Nanobody design against the HicA toxin of Bradyrhizobium

The surface covered by the nanobody lay across the strands of the target, a short loop and the neighbouring helical region. The target was the HicA toxin from a Bradyrhizobium toxin-antitoxin system, possibly just one domain of it.

Target sequence: MHKQKKPAAELEEIVKQRIGAGDFKVTVHRNPETGWHATIYGRQPAEVHRCQIMAETVVAELCQHYDLAD

Starting nanobody: QVQLVESGGGLVQAGGSLRLSCAASGRTSSINIMGWFRQAQGKEREFVATIYAVDGATYYTNSVKGRFTISRDDATNTVYLQMNSLKPEDTAIYYCAATDIYTLGLRYRLSLYQYWGQGTQVTVSS

Here is the predicted structure of the unmutated complex.
Amino acid sequence: MHKQKKPAAELEEIVKQRIGAGDFKVTVHRNPETGWHATIYGRQPAEVHRCQIMAETVVAELCQHYDLAD
Amino acid sequence: QVQLVESGGGLVQAGGSLRLSCAASGRTSSINIMGWFRQAQGKEREFVATIYAVDGATYYTNSVKGRFTISRDDATNTVYLQMNSLKPEDTAIYYCAATDIYTLGLRYRLSLYQYWGQGTQVTVSS
């Protein structure tokens, strides 16, 4: 196992950059089953929904390289 | 910008029913999620139920599923909590809450909600 540990704020920024521009925020938190996951929130339901789907793909990729630091 | 006023609390015997109402006024067109929380004496405020404005989807904490029903009247911006088969452990101050934030995964967190009512007491006697 050679995953790099990153703080939540750094993972949130990476996920946000991978999703792209928009009026939304990312919260990263621990998940016992996958290690960590990202939740999208914002004011526009359709945008949040699309971004949440994208975030799930991005996080699945990132989890192969990064773990959430304590 | 949004005011929430609860009503409908009171004293009821175990097994009875109550219907809580929450009237929203002000800049309500931006509200994405409304819901109910409760706080028993000596305990933390906890999630009870939410309803989403966009599609009417509803969510409940496990201890009230099948007994409580949240609903909304879009014309009056009023949310209801129908509470059936009440138990003494349902005794609490019930708070209406609302937020202009949309999310699929954070609906149960107190910090999501920007607007709160003053609360209404529900007391269930054995």
């Amino acid at each position: 196992m050679h995953k790099q540990k990153k703080p939540a704020a750094e993972l949130e920024e990476i996920v946000k950059q991978r999703i792209g521009a928009g009026d939304f925020k990312v919260t990263v938190h621990r998940n016992p089953e996958t290690g960590w996951h990202a939740t999208i929130y914002g004011r526009q339901p359709a945008e949040v929904h699309r971004c949440q789907i994208m975030a799930e793909t991005v996080v699945a990729e990132l989890c192969q390289h990064y773990d959430l630091a304590d | 910008q949004v005011q929430l006023v609860e009503s409908g609390g009171g004293l009821v015997q175990a097994g009875g029913s109550l219907r809580l109402s929450c009237a929203a006024s002000g800049r309500t067109s931006s509200i994405n999620i409304m819901g109910w929380f409760r706080q028993a004496q000596g305990k933390e405020r906890e999630f009870v139920a939410t309803i989403y404005a966009v599609d009417g989807a509803t969510y409940y904490t496990n201890s009230v599923k099948g007994r409580f029903t949240i609903s909304r009247d879009d014309a009056t911006n009023t949310v209801y909590l129908q509470m059936n088969s009440l138990k003494p452990e349902d005794t609490a101050i019930y708070y209406c809450a609302a937020t202009d934030i949309y999310t699929l995964g954070l609906r149960y967190r107190l910090s999501l909600y920007q607007y709160w009512g003053q609360g209404t007491q529900v007391t269930v006697s054995s």

All structures and binding effects described here came from computation, not measurement, and may be mistaken. Residues are numbered sequentially along each chain, not by an antibody scheme.

At the start, the binder's CDR3 made most of the contacts, lying along the target's T39 to R43 and reaching its P45 and V48. Each round changed the best design so far, called the template, and was compared with it. Changes always refer to the binder.

Round 1 combined N32Y in CDR1 with I101V and L104S in CDR3. N32 had hydrogen-bonded to the backbone of the target's R43, I101 had rested on its Y41 and R43, and L104 had grazed its H49 and Q52. The variant was predicted to bind far more weakly and could not be placed reliably on the target. Crowding at 32 or lost hydrophobic surface in CDR3 could have been responsible.

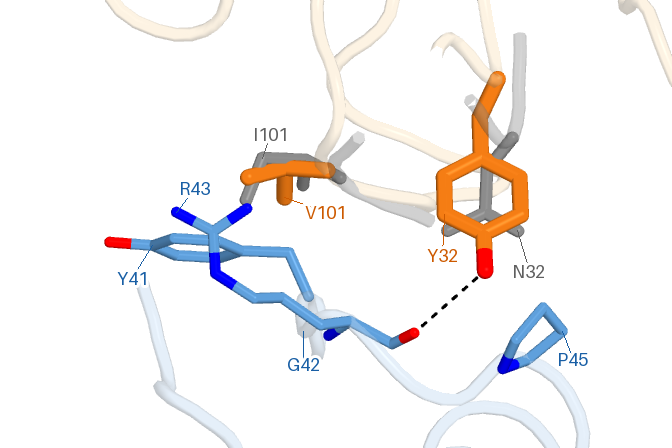
I101V and N32Y near the target's Y41, G42 and R43, with old side chains gray, new ones orange and target residues blue. Throughout, dashed lines are the polar contacts of just the one model drawn; the discussion ignores those that don't recur across predictions.

Round 2 tried N32R, Y102L and T103I. Besides the N32 bond, this involved Y102, which paired backbone to backbone with the target's G42 and lay against its P45 and V48, and T103, which touched the target's Y41 and hydrogen-bonded to the I40 backbone. The modelled interaction got much weaker, with no dependable binding position. Two polar contacts and an aromatic ring were altered together, so the cause stayed unresolved.

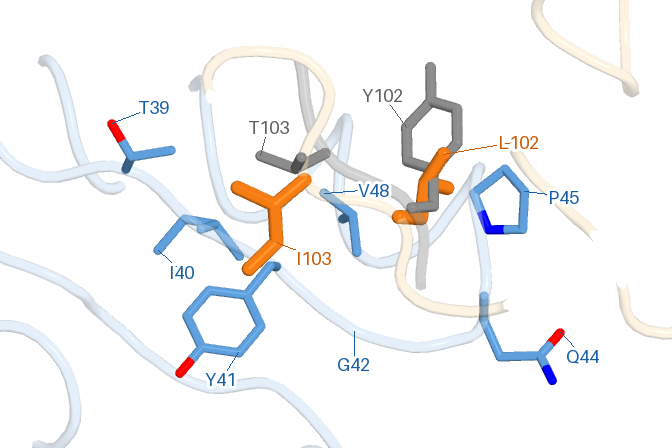
Y102L and T103I laid onto the earlier design's pose, beside the target's I40, Y41, P45 and V48.

Round 3 made D100E and G105Y in CDR3. D100 had only brushed the target's G42 and R43, and G105 its T39. The pair was predicted to strengthen binding and became the template. E100 lay against the target's R43 and formed a salt bridge with it, while Y105 covered the target's T39 and Q52 and hydrogen-bonded to its E56. Both longer side chains apparently reached surface that had gone unused, though this round could not divide the credit.

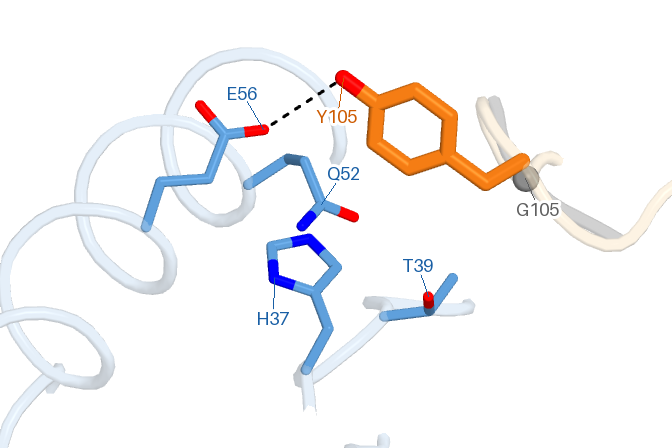
G105Y with the target's H37, T39, Q52 and E56.

Round 4 brought Y102N, L106G and Q114L. Y102 had sat on the target's G42, P45 and V48, L106 on its T27 and T39, and Q114 had made slight contact with its R43. Predicted binding was far weaker, and no trustworthy complex emerged. Removing two large side chains from the contact face was a plausible cause.

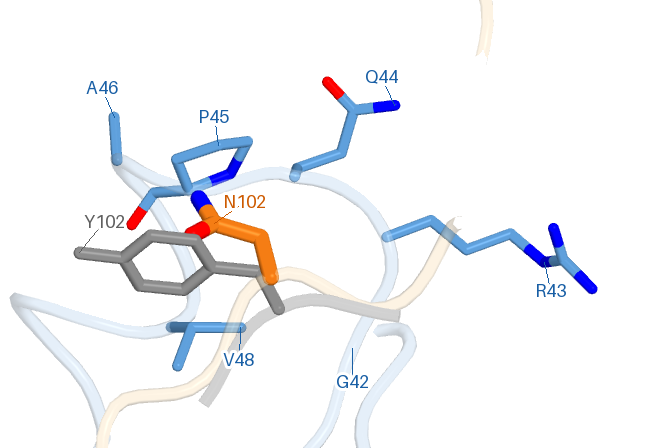
Y102N laid onto the earlier design's pose, near the target's G42, P45 and V48.

In round 5, I101W replaced the isoleucine resting on the target's Y41 and R43. This design was predicted to bind more tightly and took over as the template. The tryptophan kept both contacts and added the target's K25 and G42, although E100 no longer lay closely against R43. A broad indole ring probably suited this patch, since it can cover both an aromatic neighbour and the long stems of lysine and arginine.

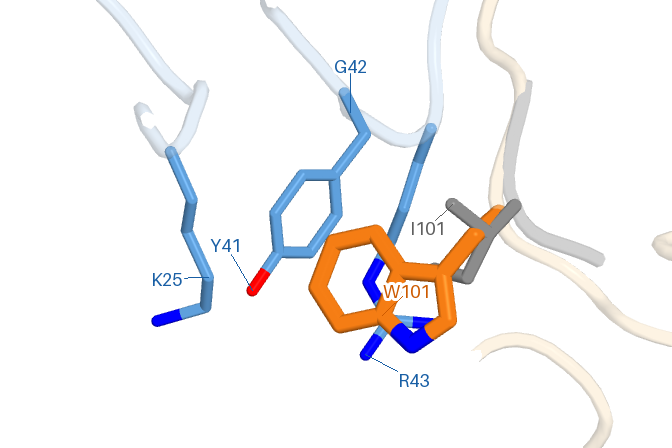
I101W among the target's K25, Y41, G42 and R43.

Round 6 tested L104N, at a leucine that by then lay against the target's helical H49 and Q52. The modelled interaction got weaker. Asparagine found no lasting partner, the binder's Y102 lost the packing and hydrogen bond it had acquired with H49, and its V54 left the target's P45. The leucine seemed to supply nonpolar contact with the helix and to steady its neighbours.

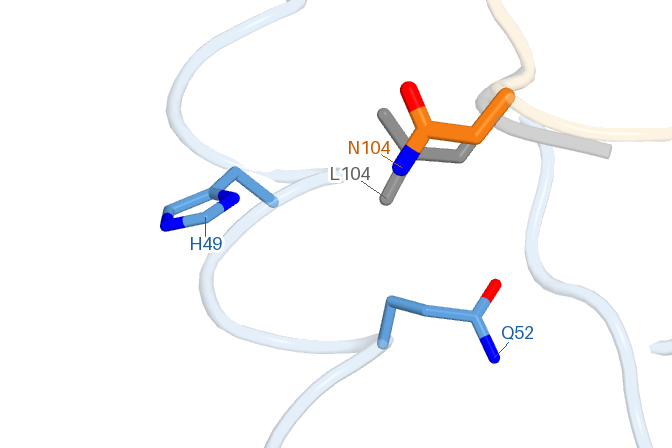
L104N opposite the target's H49 and Q52.

Round 7 paired Y102R with T103I. Y102 had engaged the target's G42, P45, V48 and H49, and T103 its Y41 and the I40 backbone. These changes were predicted to weaken binding greatly, leaving the nanobody's position uncertain. Arginine may have fitted poorly on the nonpolar proline and valine, and isoleucine lacks threonine's hydroxyl, but neither was tested alone.

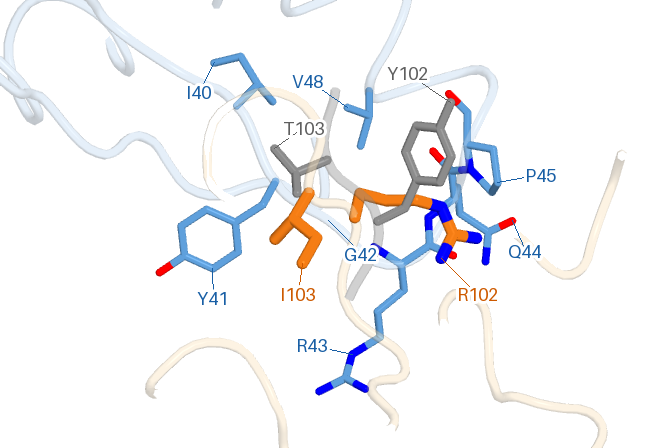
Y102R and T103I laid onto the earlier design's pose, along the target's I40 to P45 and V48.

Round 8 reversed a charge with E100K, where the glutamate had formed a salt bridge with the target's R43. Predicted binding stayed about the same, and the template was kept. The lysine lay against R43 despite their like charges. The salt bridge therefore seemed to be worth little, or the new packing made up for it. This also suggested that Y105 had mattered more in round 3.

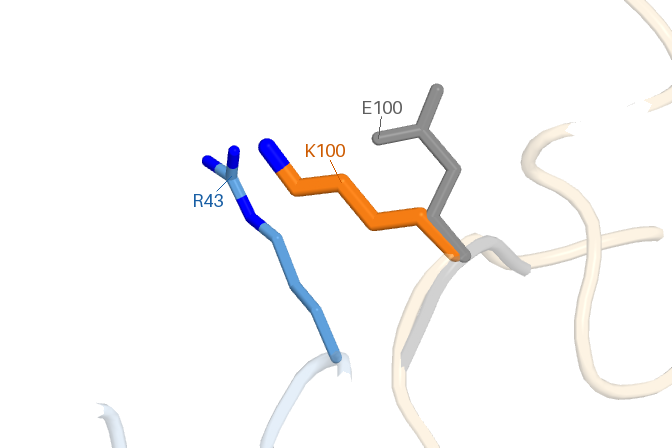
E100K next to the target's R43.

Round 9 introduced L104P, again at the leucine on the target's H49 and Q52. The variant was predicted to bind more weakly. Proline merely grazed the target's V48, and the binder's T103 lost its bond to the I40 backbone. Like asparagine, proline failed to cover the helix, and its ring may also have constrained the loop.

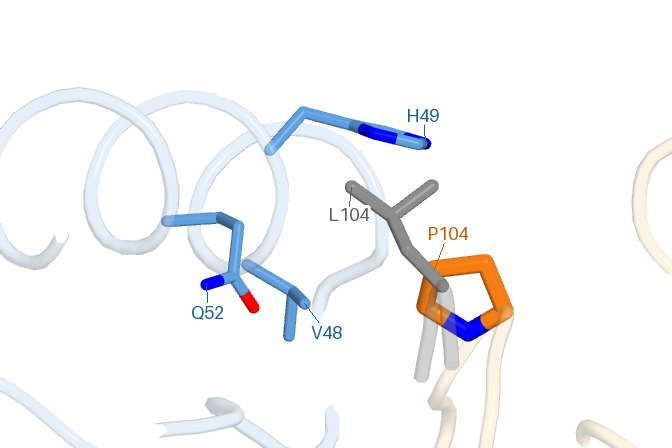
L104P near the target's V48, H49 and Q52.

Round 10 made T103R, at the threonine that touched the target's Y41 and bonded to the I40 backbone. The modelled interaction became far weaker. Arginine lay on the target's T39 and Y41 without that bond, and the binder's L106 picked up the target's H29. A long, charged side chain was probably hard to accommodate so close to the strand.

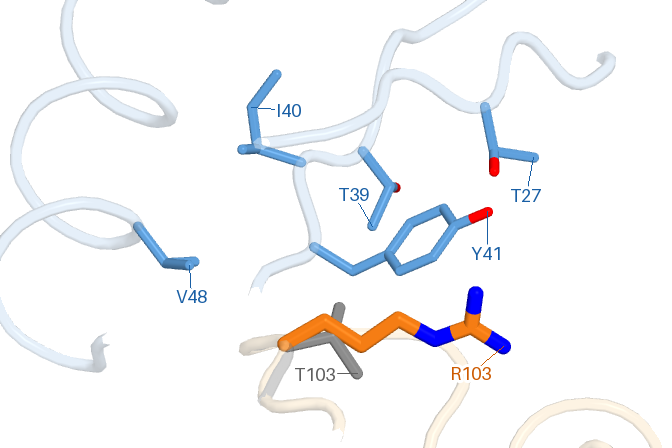
T103R with the target's T39, I40 and Y41.

Round 11 turned to CDR2 with V54A, shortening a valine that touched the target's P45. Predicted binding was essentially unchanged, and the template stayed. Alanine made no persistent contact, so this peripheral interaction appeared dispensable.

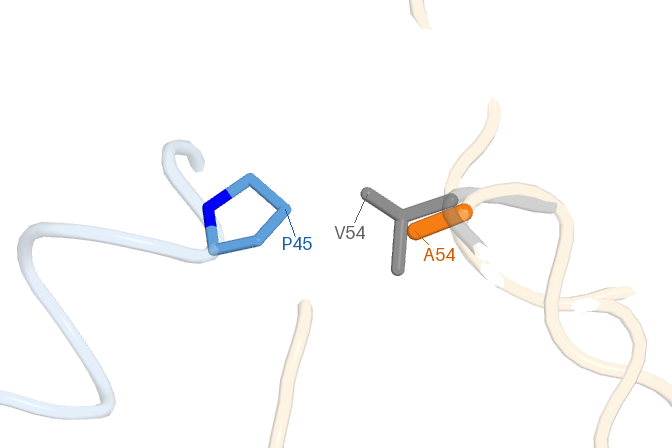
V54A beside the target's P45.

In round 12, Y105V replaced the tyrosine that covered the target's T39 and Q52 and bonded to its E56. It was predicted to weaken binding sharply. Valine reached only T39, and the binder's T103 lost both its contacts, although its R109 gained a hydrogen bond to the target's H29. The tyrosine probably bridged strand and helix in a way that a short side chain could not.

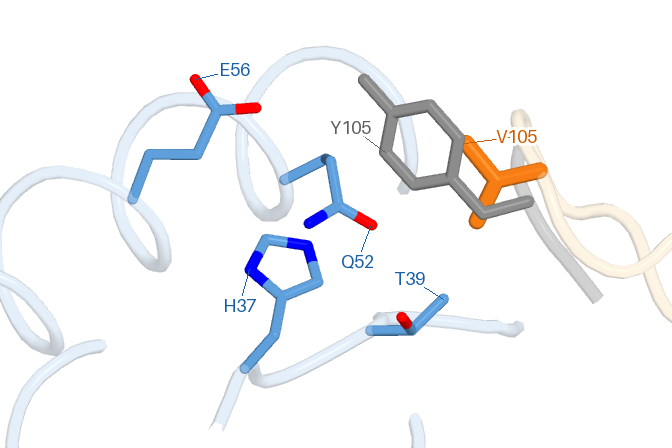
Y105V with the target's T39, Q52 and E56.

Round 13 combined V54G, L106I and L110E. V54 had touched the target's P45, L106 had rested on its T27 and T39, and L110 had no regular contact. The modelled interaction got stronger, and this became the template. I106 sat on the target's T39 and Y41, G54 and E110 made no lasting contacts, and T103 lost its bond to the I40 backbone. Isoleucine may have fitted the strand better, but the contacts did not clearly explain the gain.

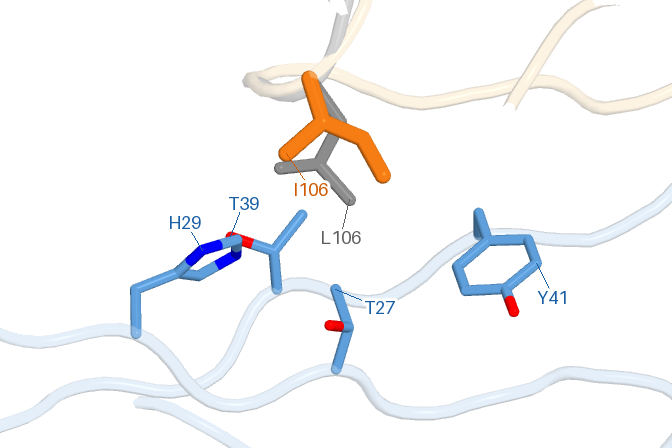
L106I over the target's T27, H29, T39 and Y41.

Round 14 tried N32S, I106Y and R109Y. N32 had bonded to the backbone of the target's R43, I106 had covered its T39 and Y41, and R109 by then hydrogen-bonded to its T27. The design was predicted to bind more weakly. S32 lost contact, Y106 lay on the target's T27, H29 and Y41, and Y109 touched H29. The binder's T103 regained its bond and L112 met Y41, but Y105 left T39. The added aromatic contacts apparently did not repay the two lost hydrogen bonds and the lost cover on T39.

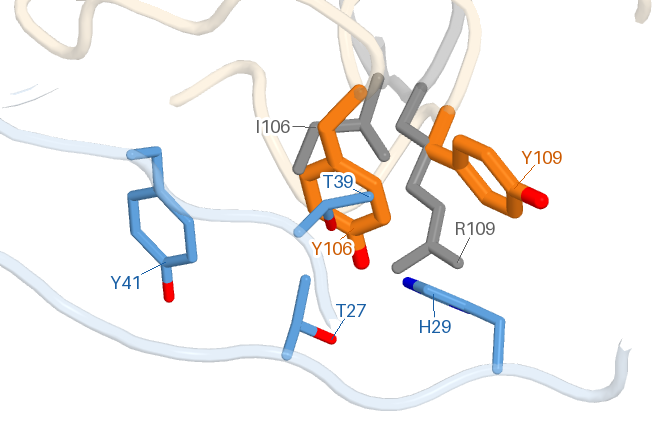
I106Y and R109Y near the target's T27, H29, T39 and Y41.

Round 15 made R109S and L112A, at the arginine bonded to the target's T27 and a leucine that skimmed its Y41. The modelled interaction got much weaker. Neither new residue held on to the target, though T103 recovered its bond and I106 reached the target's H29. The few lost contacts hardly explained so large a drop, and these residues may also have supported the shape of CDR3.

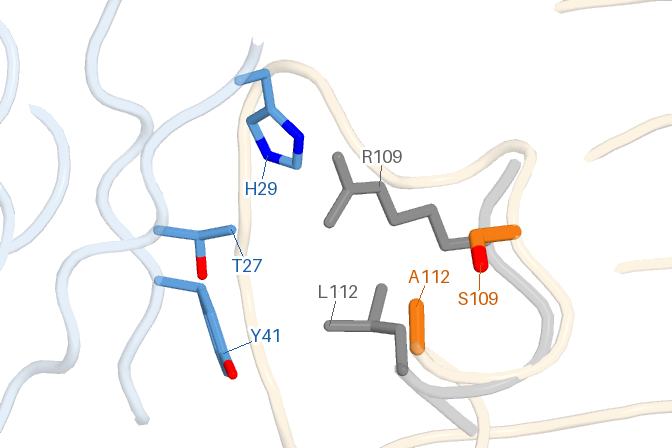
R109S and L112A with the target's T27, H29 and Y41.

Round 16 combined Y102T, L104Y and L112S. Y102 had engaged the target's G42, P45, V48 and H49, L104 its H49 and Q52, and L112, lightly, its Y41. The variant was predicted to bind much more weakly and had no convincing placement. Altering two residues that faced the helix may have undone the fit there.

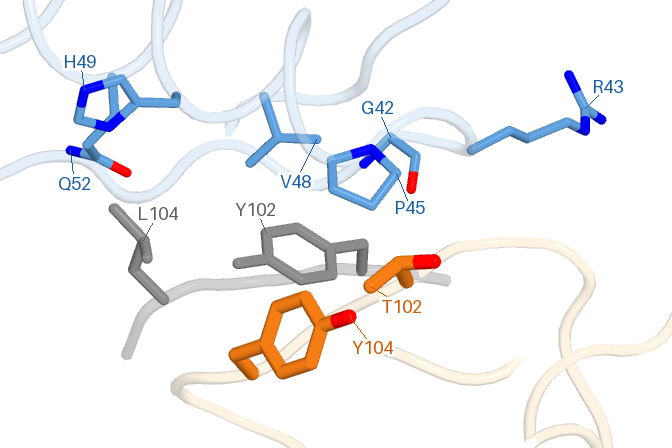
Y102T and L104Y facing the target's P45, V48, H49 and Q52.

Round 17 tested Y105S. In this template the tyrosine lay on the target's T39 and Q52, without the earlier E56 bond. The change was predicted to weaken binding. Serine hydrogen-bonded to T39 but did not reach Q52. Together with the valine result, this suggested that the ring's size and reach mattered more than simply having a hydroxyl.

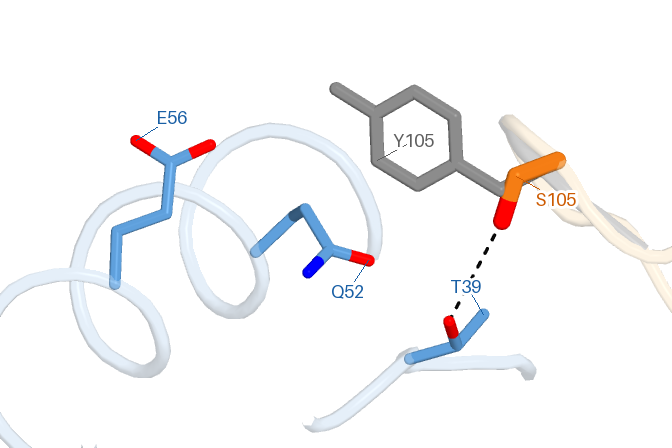
Y105S near the target's T39, Q52 and E56.

Round 18 made W101S, Y102N and T103Y. W101 had covered the target's K25 and Y41 to R43, Y102 its G42, P45, V48 and H49, and T103 its Y41. Predicted binding became far weaker, and no reliable arrangement was found. Two central rings were lost while a small residue became bulky, and any of these could have contributed.

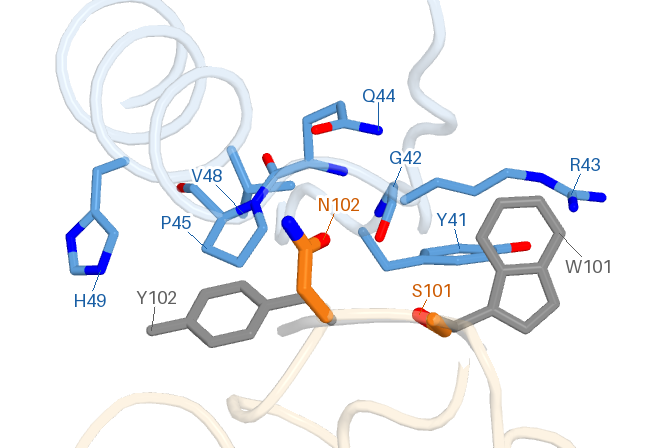
Y102N and W101S laid onto the earlier design's pose, near the target's Y41, R43, P45 and H49.

The best design overall came from round 13 and carried V54G, D100E, I101W, G105Y, L106I and L110E. It was predicted to bind far more tightly than the starting nanobody, with a confidently modelled interface.

Final sequence: QVQLVESGGGLVQAGGSLRLSCAASGRTSSINIMGWFRQAQGKEREFVATIYAGDGATYYTNSVKGRFTISRDDATNTVYLQMNSLKPEDTAIYYCAATEWYTLYIRYRESLYQYWGQGTQVTVSS

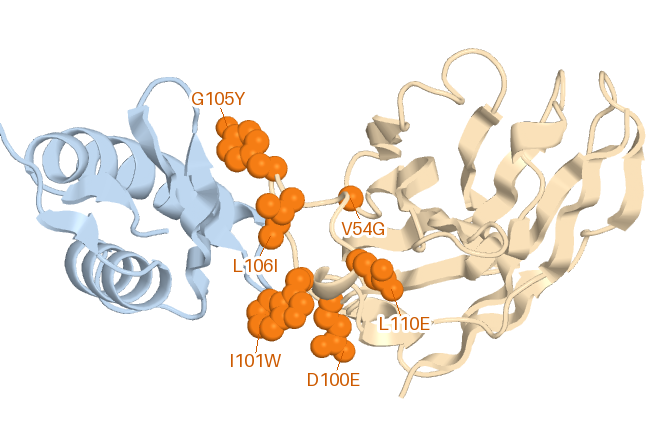
The final complex, with the target pale blue, the binder pale orange and side chains that differ from the start as orange spheres.

The predictions favored a CDR3 that covered both the target's strands and its helix with large, mostly nonpolar side chains. Single changes supported tryptophan at binder position 101 over the target's K25 and Y41 to R43, a small threonine at 103 beside Y41, leucine at 104 against H49 and Q52, and tyrosine at 105 spanning T39 and Q52. Y102, on the target's P45, V48 and H49, also looked central: every variant replacing it lost a reliable placement, though it was never changed alone. Support for I106 on the target's T39 and Y41, and for the hydrogen bonds from N32 to the R43 backbone and R109 to T27, likewise came only from combined changes.

Binder positions 54 and 100 were tolerant, and neither the salt bridge to the target's R43 nor the bond to its I40 backbone appeared essential. The predictions argued against shrinking the aromatic residues, putting arginine at 103, placing asparagine or proline at 104, and shortening 109 and 112 together.